User: The target is UPF0102 protein A2Z11_01540, from the Microgenomates group.

Target sequence: MVDKQKTGKKGEDLAVLLLRKEGYKILDRNFHSRFGEIDIVAIDGDTLVFVEVKTRWSKEYGRPEESISPRKIRSITKVGQYYVAIREGLPQSERIDLVAIEIDENGKVARKELIKNISGW

Starting nanobody, numbered sequentially along the chain: EVQLVESGGGLVQPGGSLTLSCAASGFIFAIYGMAWYRQAPGKKRELVAAIRRSGATKYMDSVKGRFTISRDNAKNSVYLQMNSLRAEDTAVYYCARVIFGGGTADSWGQGTLVTVSS

In silico complex, binder last:
């Protein structure tokens, strides 16, 4: 049985590596508020980016489809609004990105995918 | 308490112009997006124009090129310049605060009536 806490941290570490390779600058990890949490806060050029990290086993889900619920998007949006209220010097453009990490039955990374701008406008 | 107060509505002839204003208070205006919605009798409220805290704008197709949304963070105000008005623009216009990324209004004004008629 896979330890969810250990798997989640591994997925976040891989996401940070991927984001840095893509030229993002990491500002915070695991930012918490009463509205929820944001896994990673970063800057991509002149855009403030709130990043959700999803890690899954290929067998566990049975489907390759990757999405974030509207409820989760609203939560990230509220936490992000709080983040910009308590920080200075942030870019004025914002978006939400997704990093999907898929781990195969052997514990190897089967796929890493960065999906930009998952909240729409 | 968030307050959004619209003004500038009225009666105007087709082809005419109006400027709507929305004065905001009770929150840090500069870090929110703002929008104008409208609701005609018997119809659902629809997004007319939105402006992000970055200044980026979005318009419904039927108003593109005729309406301009703008904001003045020093005055805590958002504006809608409406040109080349048509009868179908007749509606109550609402100022709204939108949260992060646009598209979701969480606070509304009381509305201002715009009537386009001869």
């Amino acid at each position: 049985m896979v330890d969810k806490q250990k798997t989640g941290k591994k997925g976040e570490d891989l996401a940070v590596l991927l984001l840095r390779k893509e030229g993002y600058k990491i500002l915070d990890r695991n930012f918490h508020s009463r509205f929820g949490e944001i896994d990673i806060v970063a800057i991509d050029g002149d855009t403030l980016v709130f990043v959700e990290v999803k890690t899954r086993w290929s067998k566990e889900y049975g489907r390759p489809e990757e999405s974030i619920s509207p409820r989760k998007i609203r939560s990230i949006t509220k936490v992000g609004q709080y983040y910009v209220a308590i920080r200075e010097g942030l870019p004025q453009s914002e978006r939400i990105d997704l990093v999907a990490i898929e781990i195969d039955e052997n514990g190897k990374v089967a796929r890493k995918e960065l999906i930009k701008n998952i909240s729409g406008w | 308490e968030v307050q959004l107060v619209e003004s500038g509505g009225g009666l105007v002839q087709p082809g005419g112009s109006l400027t709507l204003s929305c004065a905001a208070s009770g929150f840090i205006f500069a870090i929110y997006g703002m929008a104008w919605y409208r609701q005609a009798p018997g119809k659902k409220r629809e997004l007319v124009a939105a402006i992000r805290r970055s200044g980026a704008t979005k318009y419904m197709d039927s108003v593109k090129g005729r309406f301009t949304i703008s904001r003045d963070n020093a005055k805590n105000s958002v504006y809608l310049q409406m040109n080349s008005l048509r009868a179908e623009d007749t509606a109550v216009y609402y100022c709204a605060r939108v949260i992060f990324g646009g598209g979701t209004a969480d606070s509304w004004g009381q509305g201002t009536l715009v009537t386009v008629s001869s």

All structures here are predicted, and the outcomes are computed from them rather than measured.

What happens with p.Arg52Lys + p.Ile99Leu in the binder?

Advisor: Arg52 in CDR2 rests against target Trp121 and hydrogen-bonds to its backbone, while Ile99 in CDR3 touches target Thr77. The predicted effect is positive, making this variant the incumbent, the design later steps build on. Lys52 keeps both interactions, Leu99 reaches the target's helical Thr77, Lys78 and Gln81, and binder Phe100 gains target Val84. Broader helix coverage may explain the gain, though neither replacement is tested alone.

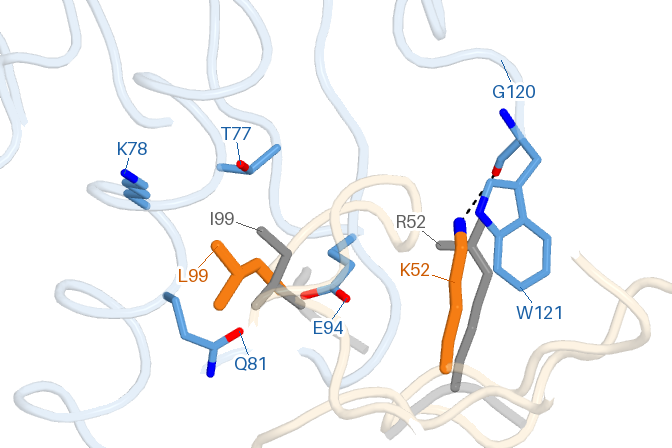
Replacements p.Arg52Lys + p.Ile99Leu near target Thr77, Lys78, Gln81 and Trp121, with old side chains gray, new ones orange and target residues blue. The close-ups each come from a single predicted structure, whose polar contacts are dashed; a bond that most other predictions lack is treated as absent in the text.

User: What about p.Arg53Tyr?

Advisor: Arg53 in CDR2 contacts target Val84, Gln92 and Glu94, hydrogen-bonds to Gln92 and the Pro91 backbone, and forms a salt bridge with Glu94. The predicted effect is strongly negative. No reliable binding arrangement emerges, probably because a neutral ring cannot reproduce arginine's charge and hydrogen bonds.

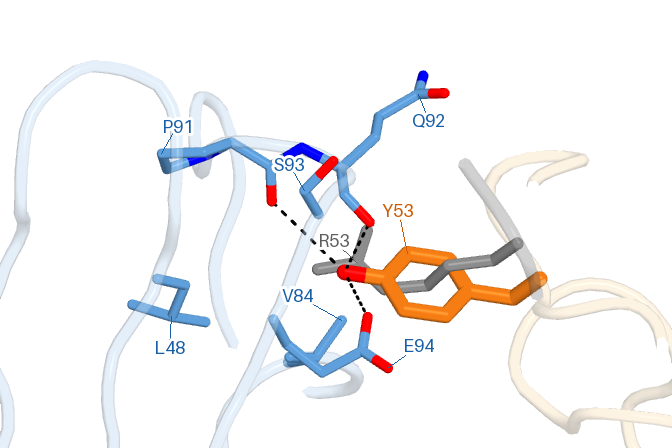
Replacement p.Arg53Tyr beside target Val84, Pro91, Gln92 and Glu94.

User: And p.Lys58Phe?

Advisor: Lys58 in CDR2 lies against target Trp121. This step has a large negative predicted effect, and the binder's placement becomes uncertain. A flexible, positively charged chain may suit the tryptophan ring better than a rigid phenyl group does.

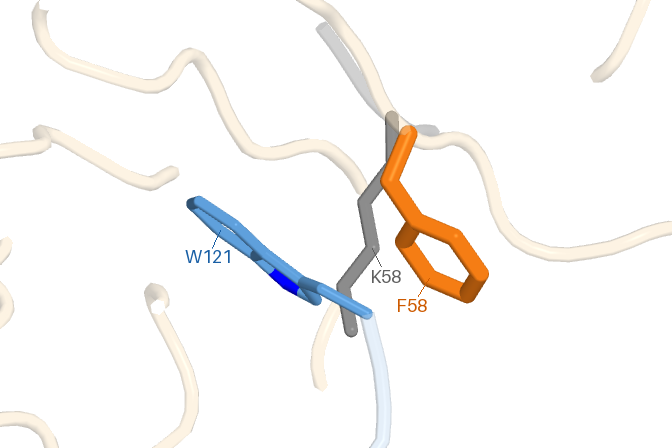
Replacement p.Lys58Phe beside target Trp121.

User: How does p.Tyr32Leu + p.Gly102Ala fare?

Advisor: Tyr32 in CDR1 touches target Gln81, and the backbone of Gly102 in CDR3 hydrogen-bonds to target Trp121. Together they have a strongly negative predicted effect, leaving no dependable complex to inspect. Losing tyrosine's broad face could matter, but the replacements cannot be judged separately.

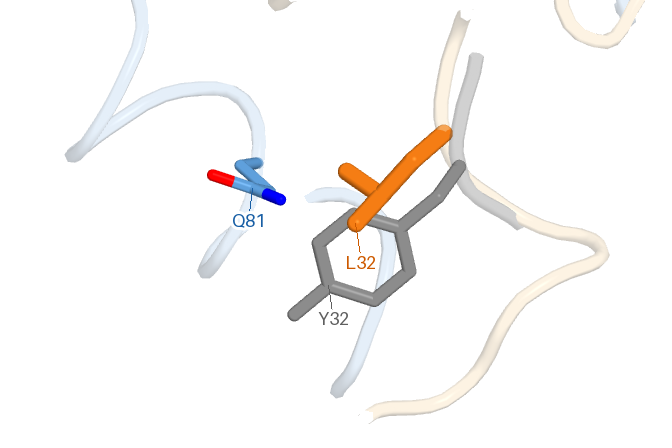
Replacement p.Tyr32Leu beside target Gln81.

User: What does p.Ile31Val + p.Arg53Leu do?

Advisor: Ile31 in CDR1 touches target Ala85 and hydrogen-bonds through its backbone to target Gln81. Binder Arg53 holds its polar network with target Pro91, Gln92 and Glu94. The predicted effect is negative by a wide margin, with no convincing placement. Leucine's side chain cannot supply that network, a plausible cause, although shortening position 31 may contribute.

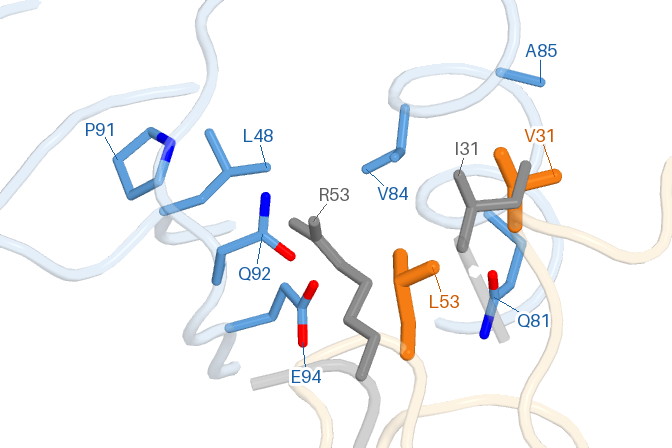
Replacements p.Ile31Val + p.Arg53Leu among target Gln81, Ala85, Gln92 and Glu94.

User: What comes of p.Leu99Asn?

Advisor: Binder Leu99 lies along target Thr77, Lys78 and Gln81. Here the predicted effect is strongly negative, and the new contacts cannot be assigned. Asparagine is similar in size but polar, suggesting that this position relies on nonpolar contact with the carbon portions of those helix residues.

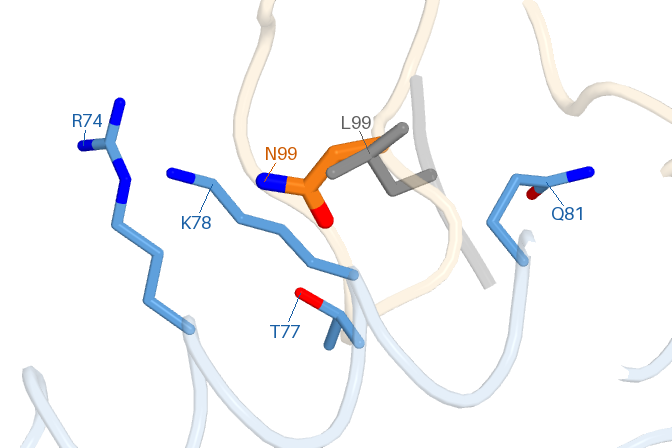
Replacement p.Leu99Asn, overlaid on the incumbent's pose, near target Thr77, Lys78 and Gln81.

User: How about p.Arg53Gln + p.Phe100Trp?

Advisor: Binder Arg53 pairs with target Glu94. Phe100 in CDR3 nestles among target Phe50, Thr77, Gly80, Gln81, Val84, Glu94 and Ile96, its backbone hydrogen-bonding to Gln81. The pair's predicted effect is large and negative, with no trustworthy fit. Glutamine removes a charge and tryptophan may crowd the pocket, so either could be responsible.

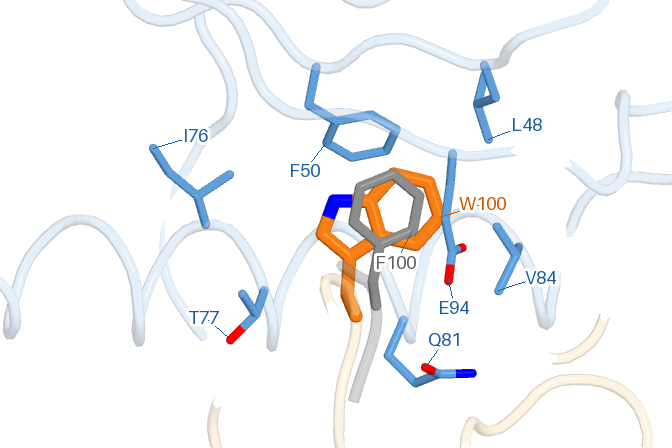
Replacement p.Phe100Trp, overlaid on the incumbent's pose, among target Phe50, Thr77, Gln81 and Val84.

User: And p.Ser54Arg + p.Phe100Asn?

Advisor: Ser54 in CDR2 touches target Gln92, while binder Phe100 fills the pocket by target Phe50. The predicted effect is sharply negative, and the binding geometry is unresolved. Asparagine may fill that partly hydrophobic pocket poorly, but the bulky new arginine could also interfere.

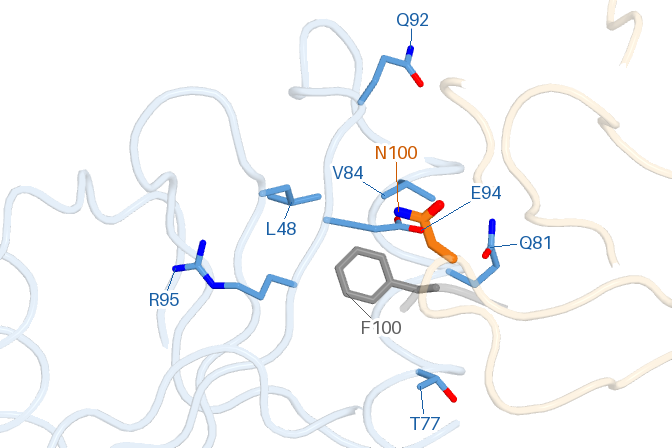
Replacement p.Phe100Asn, overlaid on the incumbent's pose, near target Thr77, Gln81, Val84 and Glu94.

User: What happens with p.Gly101Arg?

Advisor: Gly101 in CDR3 makes backbone hydrogen bonds to target Glu94 and Trp121. The predicted effect is negative. Arg101 touches target Ser119 but loses those bonds, and binder Phe100 loses contact with target Val84 and Ile96. Making room for a side chain probably shifts the loop and unseats its neighbor.

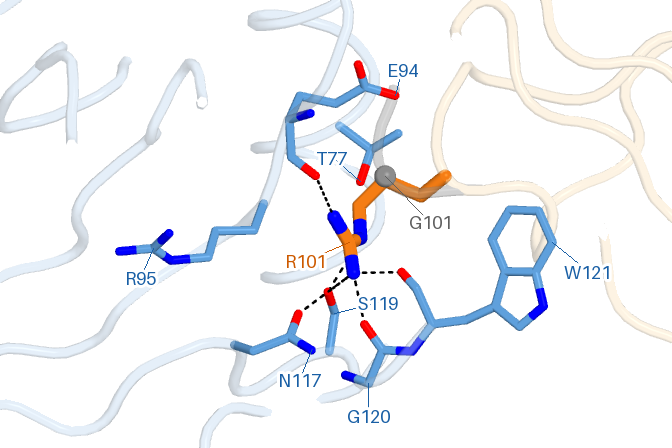
Replacement p.Gly101Arg near target Glu94, Ser119 and Trp121.

User: What about p.Tyr32Ile + p.Ala56Ser?

Advisor: Binder Tyr32 leans on target Gln81, and Ala56 in CDR2 only grazes target Trp121. A strongly negative predicted effect follows, without a credible docked structure. This is another setback involving the loss of Tyr32, hinting that its ring matters, though the serine's share is unknown.

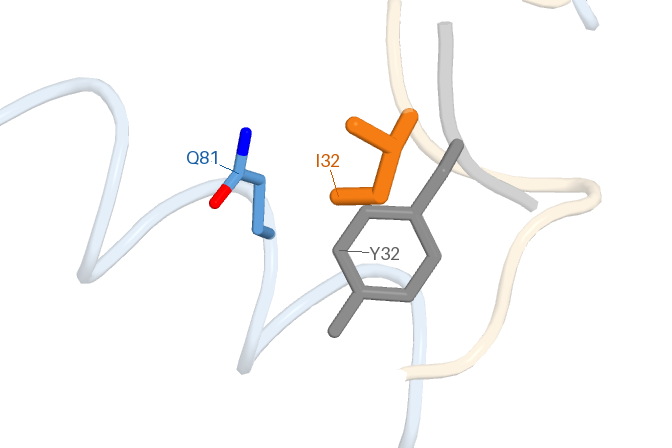
Replacement p.Tyr32Ile beside target Gln81.

User: What does p.Arg53Gln do alone?

Advisor: Binder Arg53 touches target Val84, hydrogen-bonds to target Pro91 and Gln92, and pairs with target Glu94. By itself, this replacement has a strongly negative predicted effect, and the binder has no settled position. Glutamine can donate hydrogen bonds but is shorter and neutral, so arginine's reach and charge seem important, consistent with the tyrosine and leucine variants.

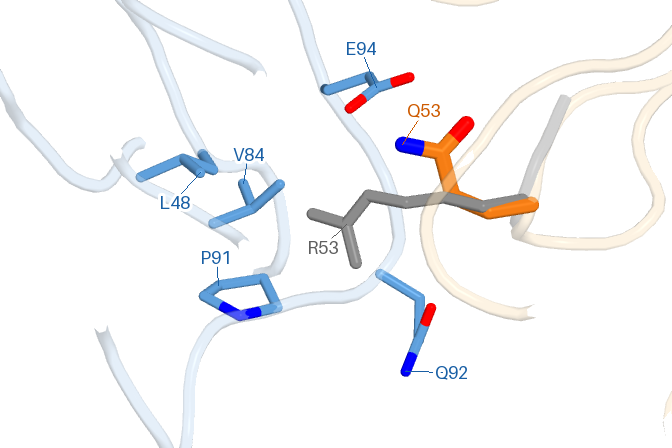
Replacement p.Arg53Gln, overlaid on the incumbent's pose, near target Pro91, Gln92 and Glu94.

User: How does p.Phe100Tyr fare?

Advisor: Binder Phe100 sits between the target helix carrying Gln81 and the strand residues Phe50, Glu94 and Ile96. For this step, the predicted effect is negative. Tyr100 touches target Phe50, Glu94 and Arg95 and hydrogen-bonds to the Arg95 backbone, but gives up Ile96 and the helix, including the Gln81 bond. Satisfying the hydroxyl may draw the ring out of its seat.

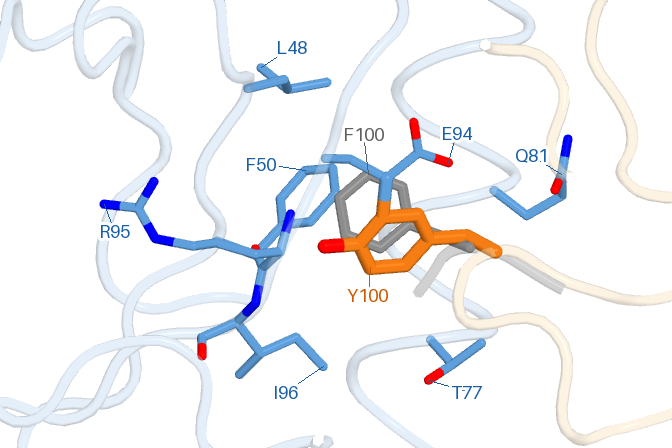
Replacement p.Phe100Tyr among target Phe50, Gln81, Glu94 and Arg95.

User: And p.Phe100Leu + p.Gly102Met?

Advisor: Binder Phe100 occupies that same pocket, and Gly102 offers a backbone hydrogen bond to target Trp121. The predicted effect is positive, and both replacements enter the incumbent. Leu100 keeps the Gln81 bond and the pocket contacts except target Ile96, while Met102 reaches target Thr77, Glu94, Arg95 and Ile96. The two nonpolar chains may cover the site better together, but neither can be credited alone.

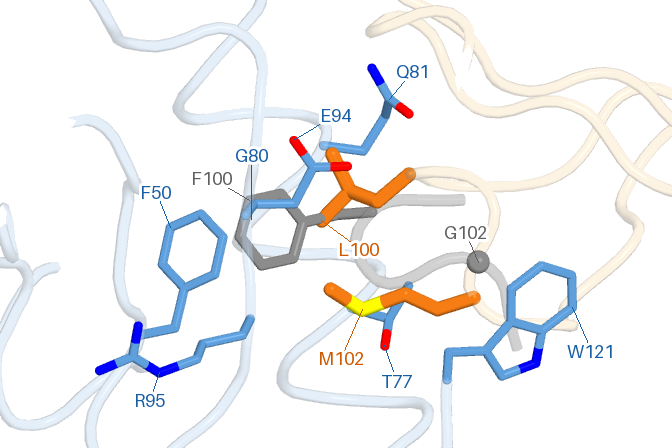
Replacements p.Phe100Leu + p.Gly102Met among target Phe50, Thr77, Gln81, Glu94 and Arg95.

User: What comes of p.Leu100Gln?

Advisor: Binder Leu100 contacts target Phe50, Thr77, Gly80, Gln81, Val84 and Glu94. The predicted effect is heavily negative, and no reliable interface emerges. Glutamine has roughly similar bulk, so the likely cost is burying a polar amide beside the target's Phe50 and Val84.

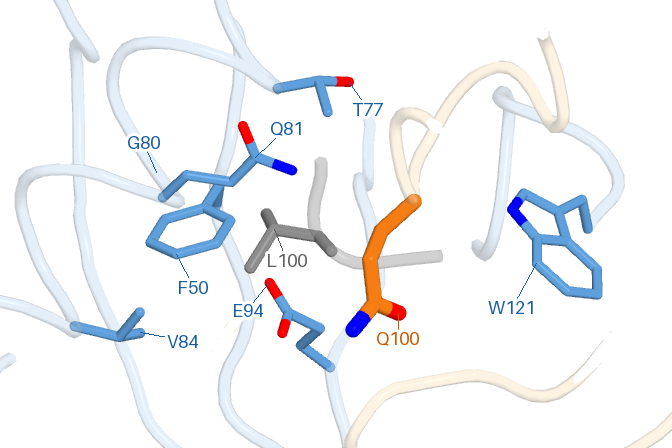
Replacement p.Leu100Gln among target Phe50, Thr77, Gln81 and Val84.

User: How about p.Thr104Leu?

Advisor: Thr104 in CDR3 just brushes target Arg74 and Thr77. This replacement has a positive predicted effect and joins the incumbent. Leu104 settles against target Arg74, Thr77 and Lys78, and binder Met102 gains side-chain contact with target Trp121. Arginine and lysine have long hydrocarbon stems beneath their charged tips, which leucine probably reaches better than threonine can.

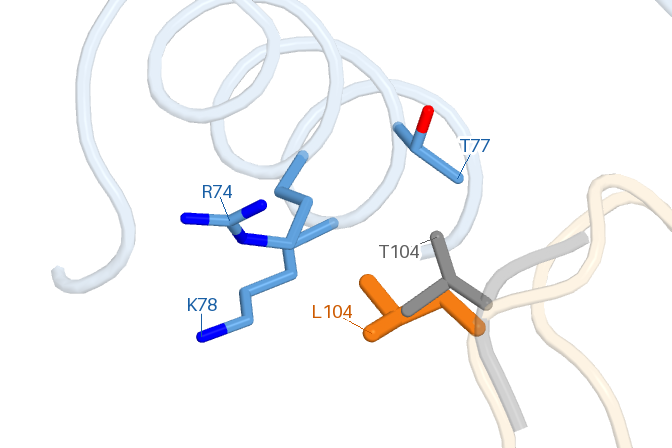
Replacement p.Thr104Leu beside target Arg74, Thr77 and Lys78.

User: What does p.Tyr32Glu + p.Ala50Val do?

Advisor: Binder Tyr32 meets target Gln81, and Ala50 in CDR2 sits against target Trp121. The predicted effect is strongly negative, so the incumbent stays. The complex is too uncertain to show why. Glutamate trades a ring for a charge and valine may crowd the tryptophan, but their effects are not separated.

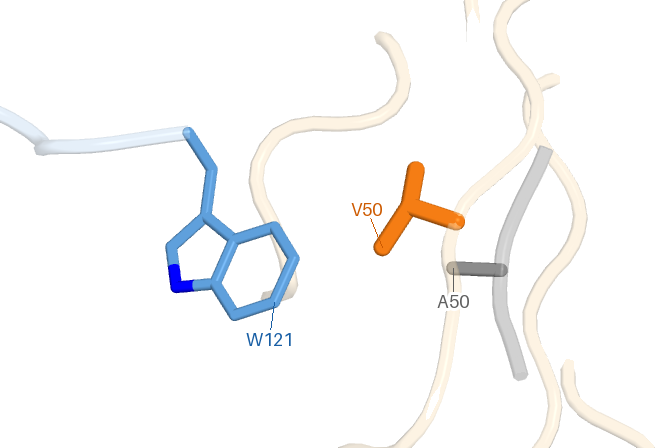
Replacement p.Ala50Val beside target Trp121.

User: Which design is best overall?

Advisor: It carries p.Arg52Lys + p.Ile99Leu + p.Phe100Leu + p.Gly102Met + p.Thr104Leu. Relative to the start, the predicted effect is strongly positive, and the interface is modelled with confidence.

Final sequence: EVQLVESGGGLVQPGGSLTLSCAASGFIFAIYGMAWYRQAPGKKRELVAAIKRSGATKYMDSVKGRFTISRDNAKNSVYLQMNSLRAEDTAVYYCARVLLGMGLADSWGQGTLVTVSS

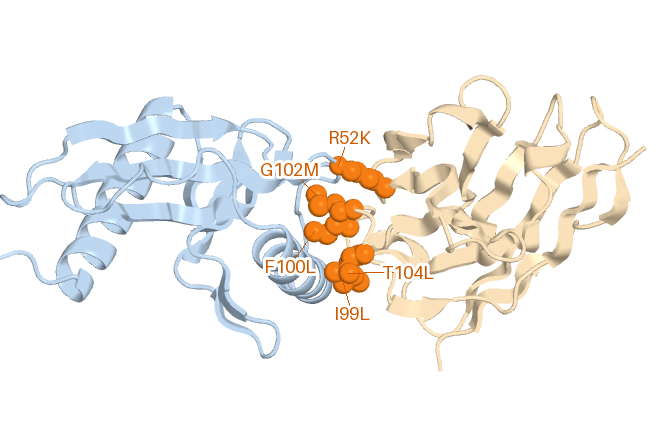
The whole final complex, with the target pale blue, the binder pale orange and side chains that differ from the start as orange spheres.

User: What does this target want from a binder?

Advisor: The predictions favor nonpolar CDR3 side chains against the target's helix and neighboring strands. Binder Leu100 fills the pocket by target Phe50 and Val84, Leu99 and Leu104 cover the helix from Arg74 to Gln81, and Met102 spans target Thr77, Glu94 and Trp121. At binder position 101, glycine is favored over arginine.

In CDR2, they favor Arg53 for its salt bridge to target Glu94 and hydrogen bond to the target's Pro91 backbone. Binder Ala50, Lys52, Lys58 and framework Leu47 surround target Trp121, with Lys58 also bonding to the target's Gly120 backbone. In CDR1, keeping Ile31 and Tyr32 against target Gln81 looks prudent, although that evidence, as for Ala50, comes only from paired replacements.

The predictions argue against neutral substitutes for binder Arg53, phenylalanine at 58, polar amides at 99 or 100, and tyrosine at 100. Tryptophan at 100 is also suspect, though it is never tested alone.